Student: The target is the flagellar assembly protein FliW from Anaerovorax: MKVNTKYFGELEINTEEVLSFTEGLFGFESEKQFILIRFDDDTILCLQSLKESELAFIVMNPFHLFPNYTPMLSNSELQDLDATTSTDLFYYVIAVIHEPFQNTTINLKCPIAVNPEKKKAKQVILENSNYAMRETIVSVEEKEGLSCSY

The starting minibinder has 63 residues: PLSPQEREWLRILVKIQLLLAREKGGKESVEERREEAREIIAEYDDPEMERESDEMFDEVLRR

This is the structural model for those sequences.
């Protein structure tokens, strides 16, 4: 199938690559279908809406910077994803670009969990964690982040 | 000198700049984003990371 994308023009993708977000993303709950577009390697990716070409998120594999990152989902969240344990899932975190650029943050508290076999995905809040919603890649001040942002 | 973790996230910042440079009608050119990456890396005084950043940008321009 063909998808118009924000950063890669028109791409031809397999329908098997489409991720189903039954509840969408926070702030974009009506967007149910996305694809992950790899950029170079697995370090960062683009989470691209199927329907809205201008709607795309920069996401990262959090384990590259935070190898001890330990997302733990509730039983309800695992059931929504057809998963048995939190370690069965892949995790991505949204990067939020700031000015100046070195203040770019990532949302470690609200990762996107993906079941790679079922192609189901869900953005979750790790309520029982001390992870920050606005973690800088340079690791500065933001311990007050309260809401999930994309 | 940069720690391995600090080097990894500077690489991530460069990759984000390269991705943002692909946007049609974007506000900054590839060269403007290269300079922004150089400025960030210059604060850490790491010539290897500076060279690595420039090589990553040069691959885009060879295209």
């Amino acid at each position: 199938m063909k998808v118009n994308t924000k950063y890669f023009g028109e791409l031809e993708i397999n329908t098997e690559e489409v991720l189903s977000f039954t509840e969408g993303l926070f702030g974009f709950e009506s967007e149910k279908q996305f694809i992950l577009i790899r950029f170079d390697d697995d370090t960062i990716l683009c989470l691209q809406s199927l329907k809205e070409s201008e709607l795309a998120f920069i996401v990262m594999n959090p384990f590259h910077l935070f190898p001890n990152y330990t997302p733990m989902l509730s039983n309800s969240e695992l059931q929504d994803l057809d998963a048995t344990t939190s370690t069965d899932l892949f995790y991505y975190v949204i990067a939020v670009i700031h000015e100046p650029f070195q203040n770019t943050t990532i949302n470690l508290k609200c990762p996107i969990a993906v079941n790679p076999e079922k192609k189901k995905a869900k953005q979750v809040i790790l309520e029982n964690s001390n992870y920050a919603m606005r973690e800088t890649i340079v690791s500065v001040e933001e311990k007050e982040g309260l809401s999930c942002s994309y | 000198p940069l720690s391995p973790q600090e080097r990894e996230w500077l690489r991530i910042l460069v990759k984000i700049q390269l991705l943002l440079a692909r946007e049609k009608g974007g506000k900054e050119s590839v060269e403007e984003r290269r300079e922004e990456a150089r400025e960030i890396i210059a604060e850490y005084d790491d010539p290897e990371m500076e060279r690595e950043s420039d090589e990553m940008f040069d691959e885009v321009l060879r295209r």

What does the site look like?

Tutor: Binder helix 1 lies along a hydrophobic surface that includes FliW's Y7, F8, F39, I44, I58, L65 and F101, with acidic D40, D41 and E99 nearby. Helix 2 reaches target F101 and Q102. Every structure and outcome here is predicted, and nothing comes from binding measurements.

Student: Binder Q5 hydrogen-bonds to the backbone of target L65, and R22 to that of target Y7 while touching FliW's Y7, F8 and F39. Binder loop residue E23 meets target K6 and Y7. What does Q5I/R22Q/E23M do?

Tutor: It is predicted to bind far worse than the start. Both hydrogen bonds disappear, and Q22 keeps only target F39. Losing these anchors may explain the drop.

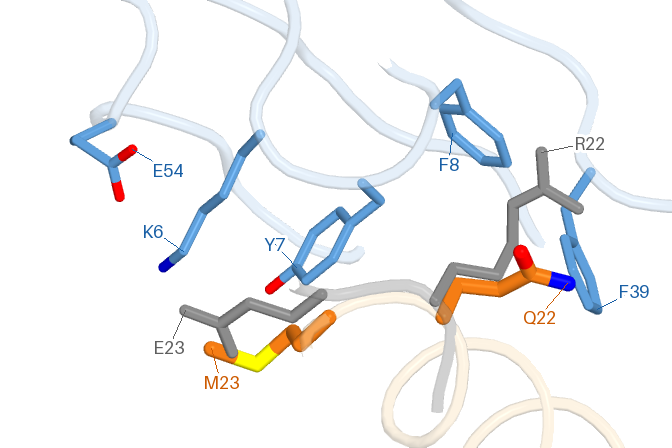
E23M and R22Q near target K6, Y7, F8 and F39, with old side chains gray, new ones orange and target residues blue. Dashes in these pictures mark polar contacts in a single prediction; the discussion ignores those that don't recur across predictions.

Student: Q5R/E39R replaces that same glutamine and a helix 2 residue with no lasting target contact. How does it rank?

Tutor: Lower. R5 touches target E141 instead of bonding to L65, a possible cause, though neither mutation is isolated.

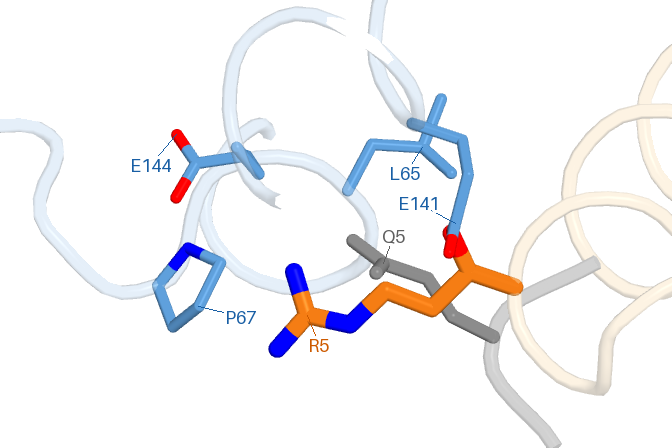
Q5R with target L65, P67, E141 and E144.

Student: Binder W9, in helix 1, rests against target L65, I137 and V138. What about W9Q/E23N?

Tutor: The ranking is essentially unchanged. Q9 keeps those neighbors and hydrogen-bonds to target S139, while N23 loses target K6. The large ring appears dispensable.

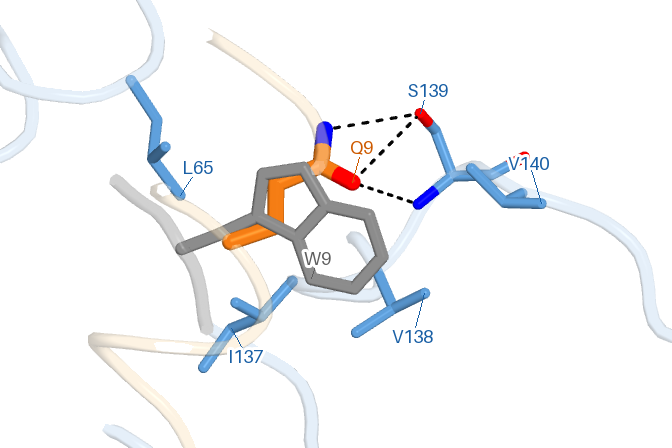
W9Q with target L65, I137, V138 and S139.

Student: Further along helix 1, L18 touches target F39, and L20 target Y7 and I58. And Q5N/L18V/L20M?

Tutor: A large predicted loss. The binder has no reliable placement, so contacts cannot say which mutation matters.

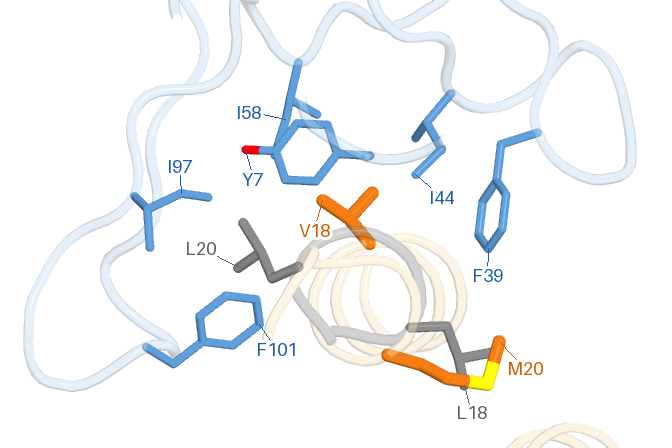
L18V and L20M overlaid on the earlier pose, near target Y7, F39 and I58.

Student: Binder E8 leans on target L65, as W9 does. How does E8Y/W9V fare?

Tutor: About level with the start, which remains the running best. Y8 adds target T43 and H64, while V9 gives up target L65, so the effects may cancel.

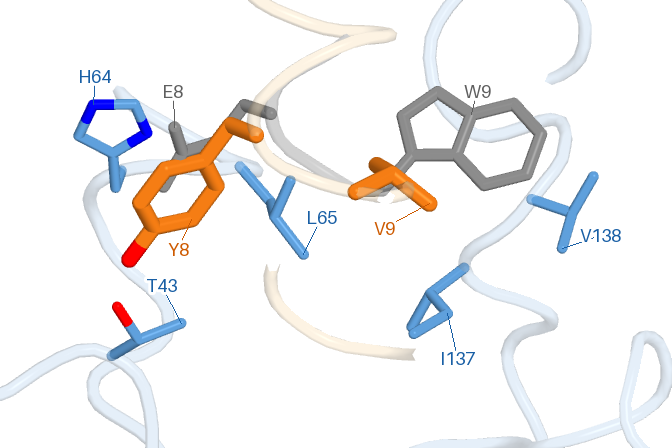
W9V and E8Y with target T43, H64, L65, I137 and V138.

Student: Binder I16 sits among target I44, I58 and F101. What if it changes along with R22, in I16M/R22K?

Tutor: The design ranks far lower, and its position on FliW is uncertain. Flexible methionine may fit less snugly than branched isoleucine, or lysine may lack the flat group that arginine offers aromatic rings.

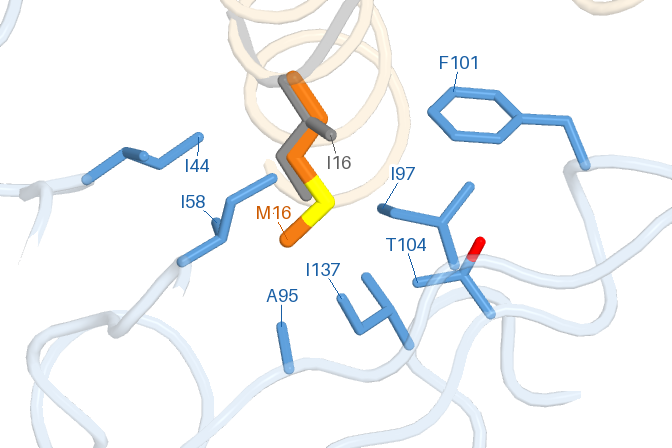
I16M with target I44, I58 and F101.

Student: Binder K15 forms salt bridges with target D40 and D41, and I40 on helix 2 touches target F101 and Q102. What follows from K15V/I40L?

Tutor: It is predicted to weaken binding sharply, with no dependable complex. Valine cannot pair with aspartate, a plausible cause, although I40L may contribute.

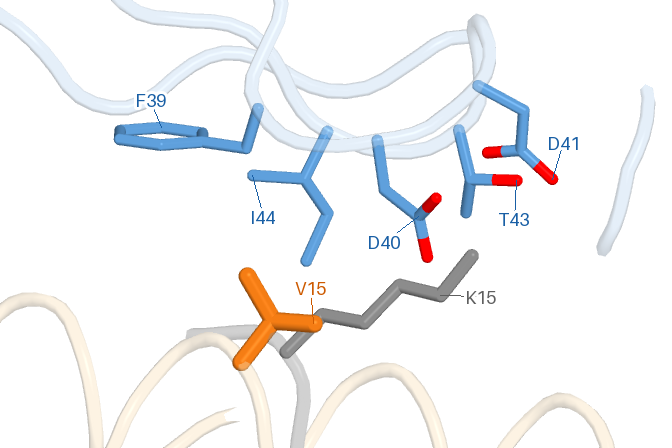
K15V with target D40, D41 and I44.

Student: Binder L19 nestles among target Y7, F8, F39, I44 and I58. Suppose it changes with both neighbors, in L18A/L19I/L20V?

Tutor: That is far inferior by the score, and the binding arrangement is unresolved. Shortening the flanking leucines may remove too much hydrophobic surface.

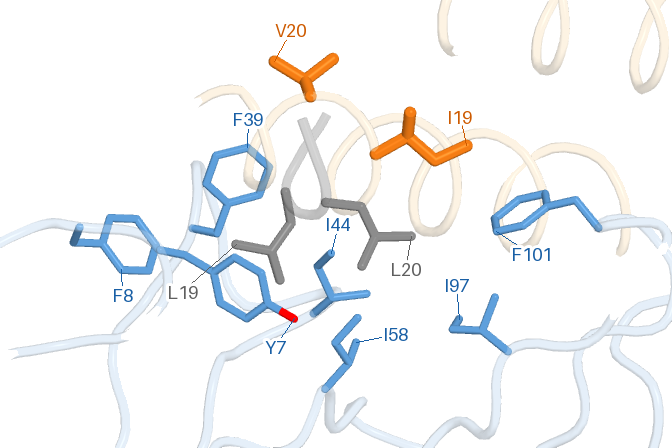
L19I and L20V overlaid on the earlier pose, near target Y7, F8, F39 and I58.

Student: E28, in the binder's loop, lies near the like-charged target E99. What about changing it and the tryptophan, with W9E/E28K?

Tutor: This is predicted to bind better and becomes the running best. K28 forms a salt bridge with target E99. E9 retains the tryptophan's main partners and hydrogen-bonds to the side chain and backbone of target S139. Q9 makes those bonds too in a design with no gain, so turning repulsion into attraction is the likelier reason, though neither mutation appears alone.

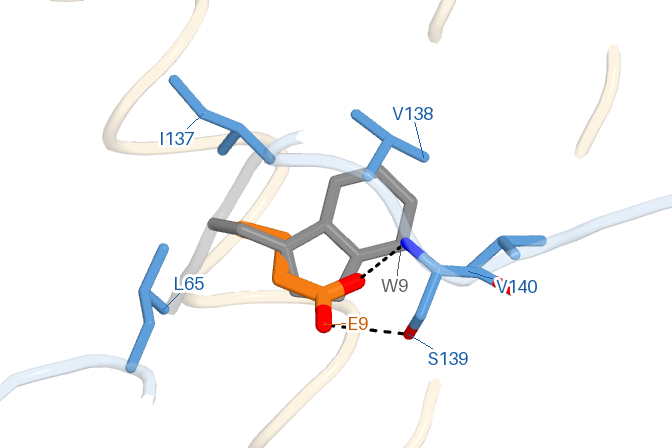
W9E with target L65, I137, V138 and S139.

Student: With W9E/E28K carried forward, binder L13 touches target F101, I137 and V138, and E23 forms a salt bridge with target K6. How does L13F/E23N compare?

Tutor: It ranks lower. F13 adds target T104, but the salt bridge goes, and binder I16 loses target I58. The larger ring may shift the helix.

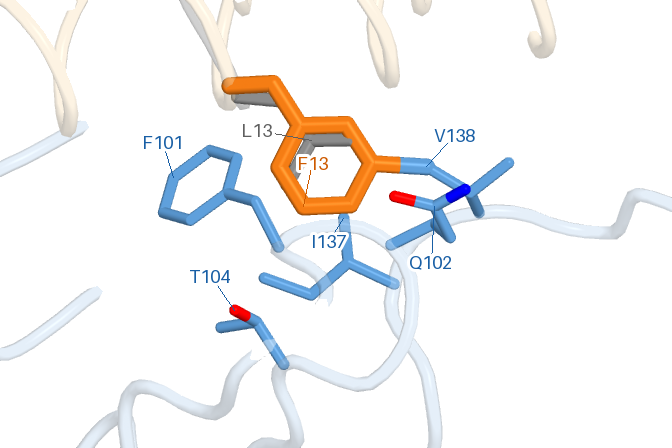
L13F with target F101, T104, I137 and V138.

Student: Y44 on binder helix 2 now touches target V140. What about changing it along with two hydrophobic helix 1 contacts, in L13N/I16M/Y44R?

Tutor: The predicted loss is large, and no clear pose emerges. Polar asparagine probably suits that hydrophobic patch poorly, though I16M is again a suspect.

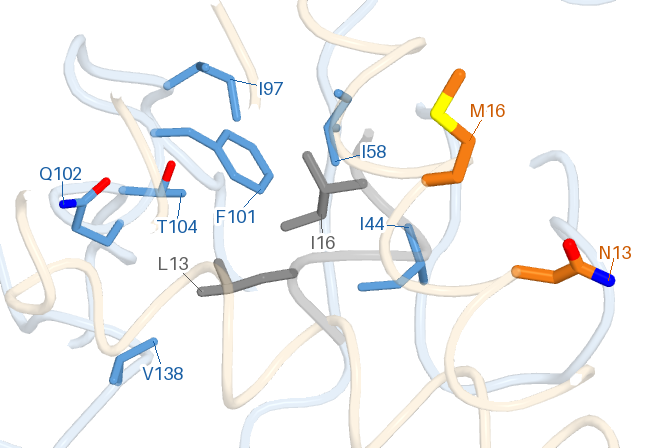
I16M and L13N overlaid on the earlier pose, near target I44, I58 and F101.

Student: Binder Q17 and I40 both contact target F101. What does Q17L/I40Q give?

Tutor: A design predicted to bind far worse, with no trustworthy placement. Both designs that replace I40 fall steeply, hinting that its shape matters, but each carries another mutation.

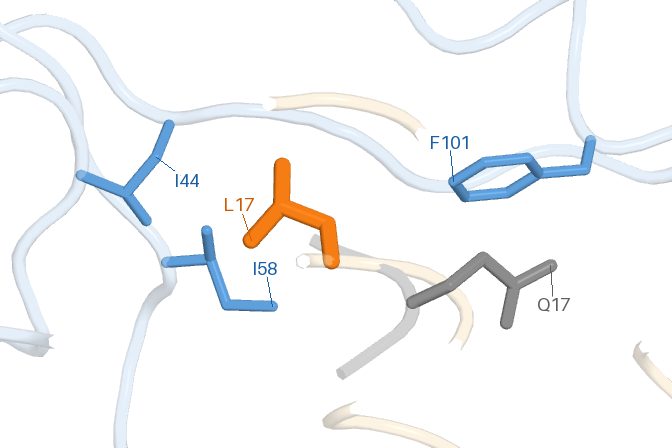
Q17L overlaid on the earlier pose, near target I44, I58 and F101.

Student: K15G/L18Y/E23D alters the binder's contacts with target D41, F39 and K6, respectively. Where does it rank?

Tutor: Far lower, without a settled pose. Glycine removes the positive charge and tends to destabilize helices, either of which could contribute.

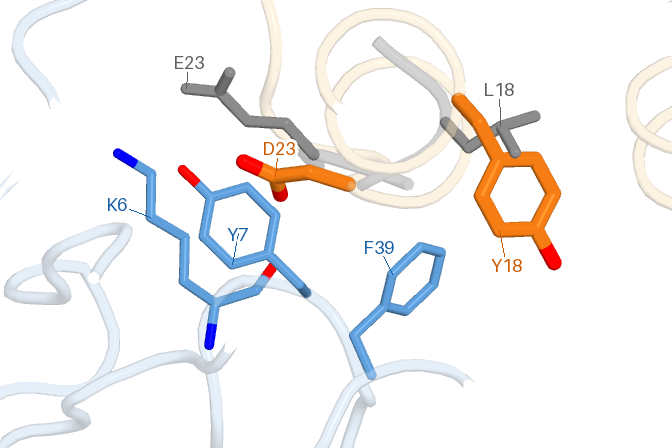
E23D and L18Y overlaid on the earlier pose, near target K6, Y7 and F39.

Student: Binder L13 and R22 both lie against aromatic target residues. What happens with L13W/R22Y?

Tutor: It is predicted to weaken binding greatly. W13 keeps only target F101, and Y22 touches the same rings as arginine but loses the hydrogen bond to target Y7. Crowding at binder position 13 and that missing bond are plausible causes.

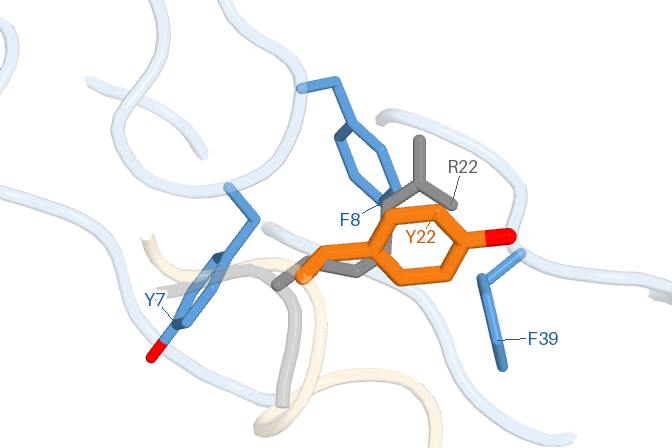
R22Y with target Y7, F8 and F39.

Student: And L13E/Y44P, at the positions facing target F101 and V140?

Tutor: It is far inferior by the score, and its docking is uncertain. Glutamate would bring charge into a hydrophobic patch, and proline may disrupt helix 2.

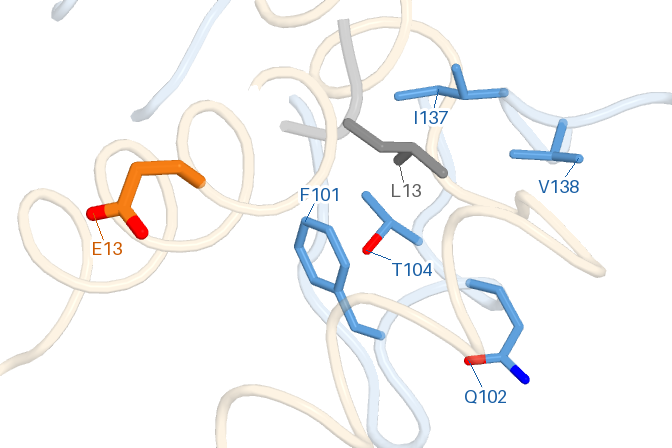
L13E overlaid on the earlier pose, near target F101, I137 and V138.

Student: Binder L10 grazes target V138, Q17 meets target F101, and E43 touches target E144. How about L10Y/Q17H/E43K?

Tutor: A predicted loss. Y10 settles against target V138 and H17 keeps target F101, while K43 only brushes target Q102 and K143. These contacts do not clearly explain the result.

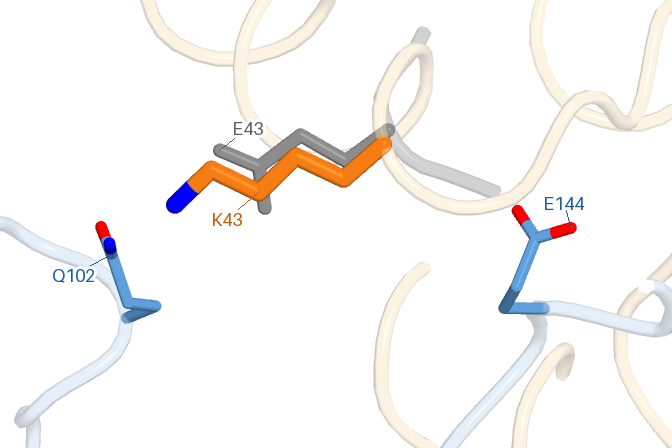
E43K with target Q102 and E144.

Student: In the running best, Q5 only skims target L65, L19 touches target Y7, F8, F39 and I58, and E35 on helix 2 has no regular partner. What does Q5R/L19I/E35A do?

Tutor: It is predicted to strengthen binding and becomes the running best. R5 hydrogen-bonds to the backbone of target L65, and I19 adds target I44, though contacts with target V140 vanish. The new contacts may account for the gain. Q5R and L19I each also occur in lower-ranking designs, so the accompanying mutations seem to matter.

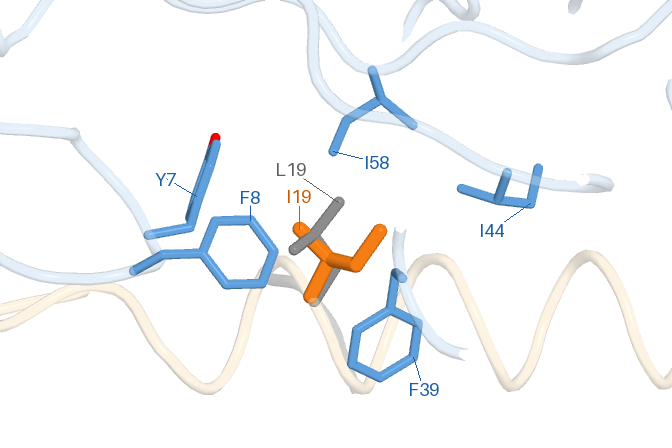
L19I with target Y7, F8, F39, I44 and I58.

Student: Which design ranks highest overall?

Tutor: The one carrying Q5R/W9E/L19I/E28K/E35A, which has a confidently modelled interface and is predicted to bind far better than the start: PLSPREREELRILVKIQLILAREKGGKKSVEERRAEAREIIAEYDDPEMERESDEMFDEVLRR

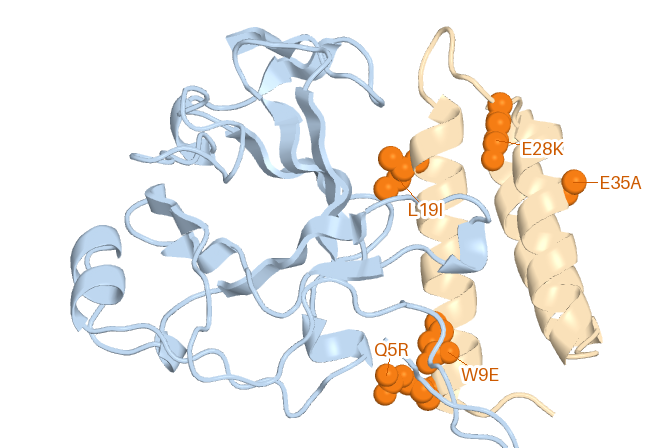
The final complex, with FliW pale blue, the binder pale orange and side chains that differ from the start as orange spheres.

Student: What does FliW want from a binder?

Tutor: The predictions favor an aliphatic face of binder I12, L13, I16, L18, I19 and L20, supported by I40. Around it, they favor K15 and K28 opposite target D41 and E99, and hydrogen bonds from R5, E9 and R22 to target L65, S139 and Y7, respectively. Binder position 9 appears to accept varied side chains.

They argue against aromatic or polar residues at binder position 13, methionine at 16, shortening L18 and L20, and replacing K15, R22 or I40. Since every design combines mutations, these preferences for individual positions remain inferences.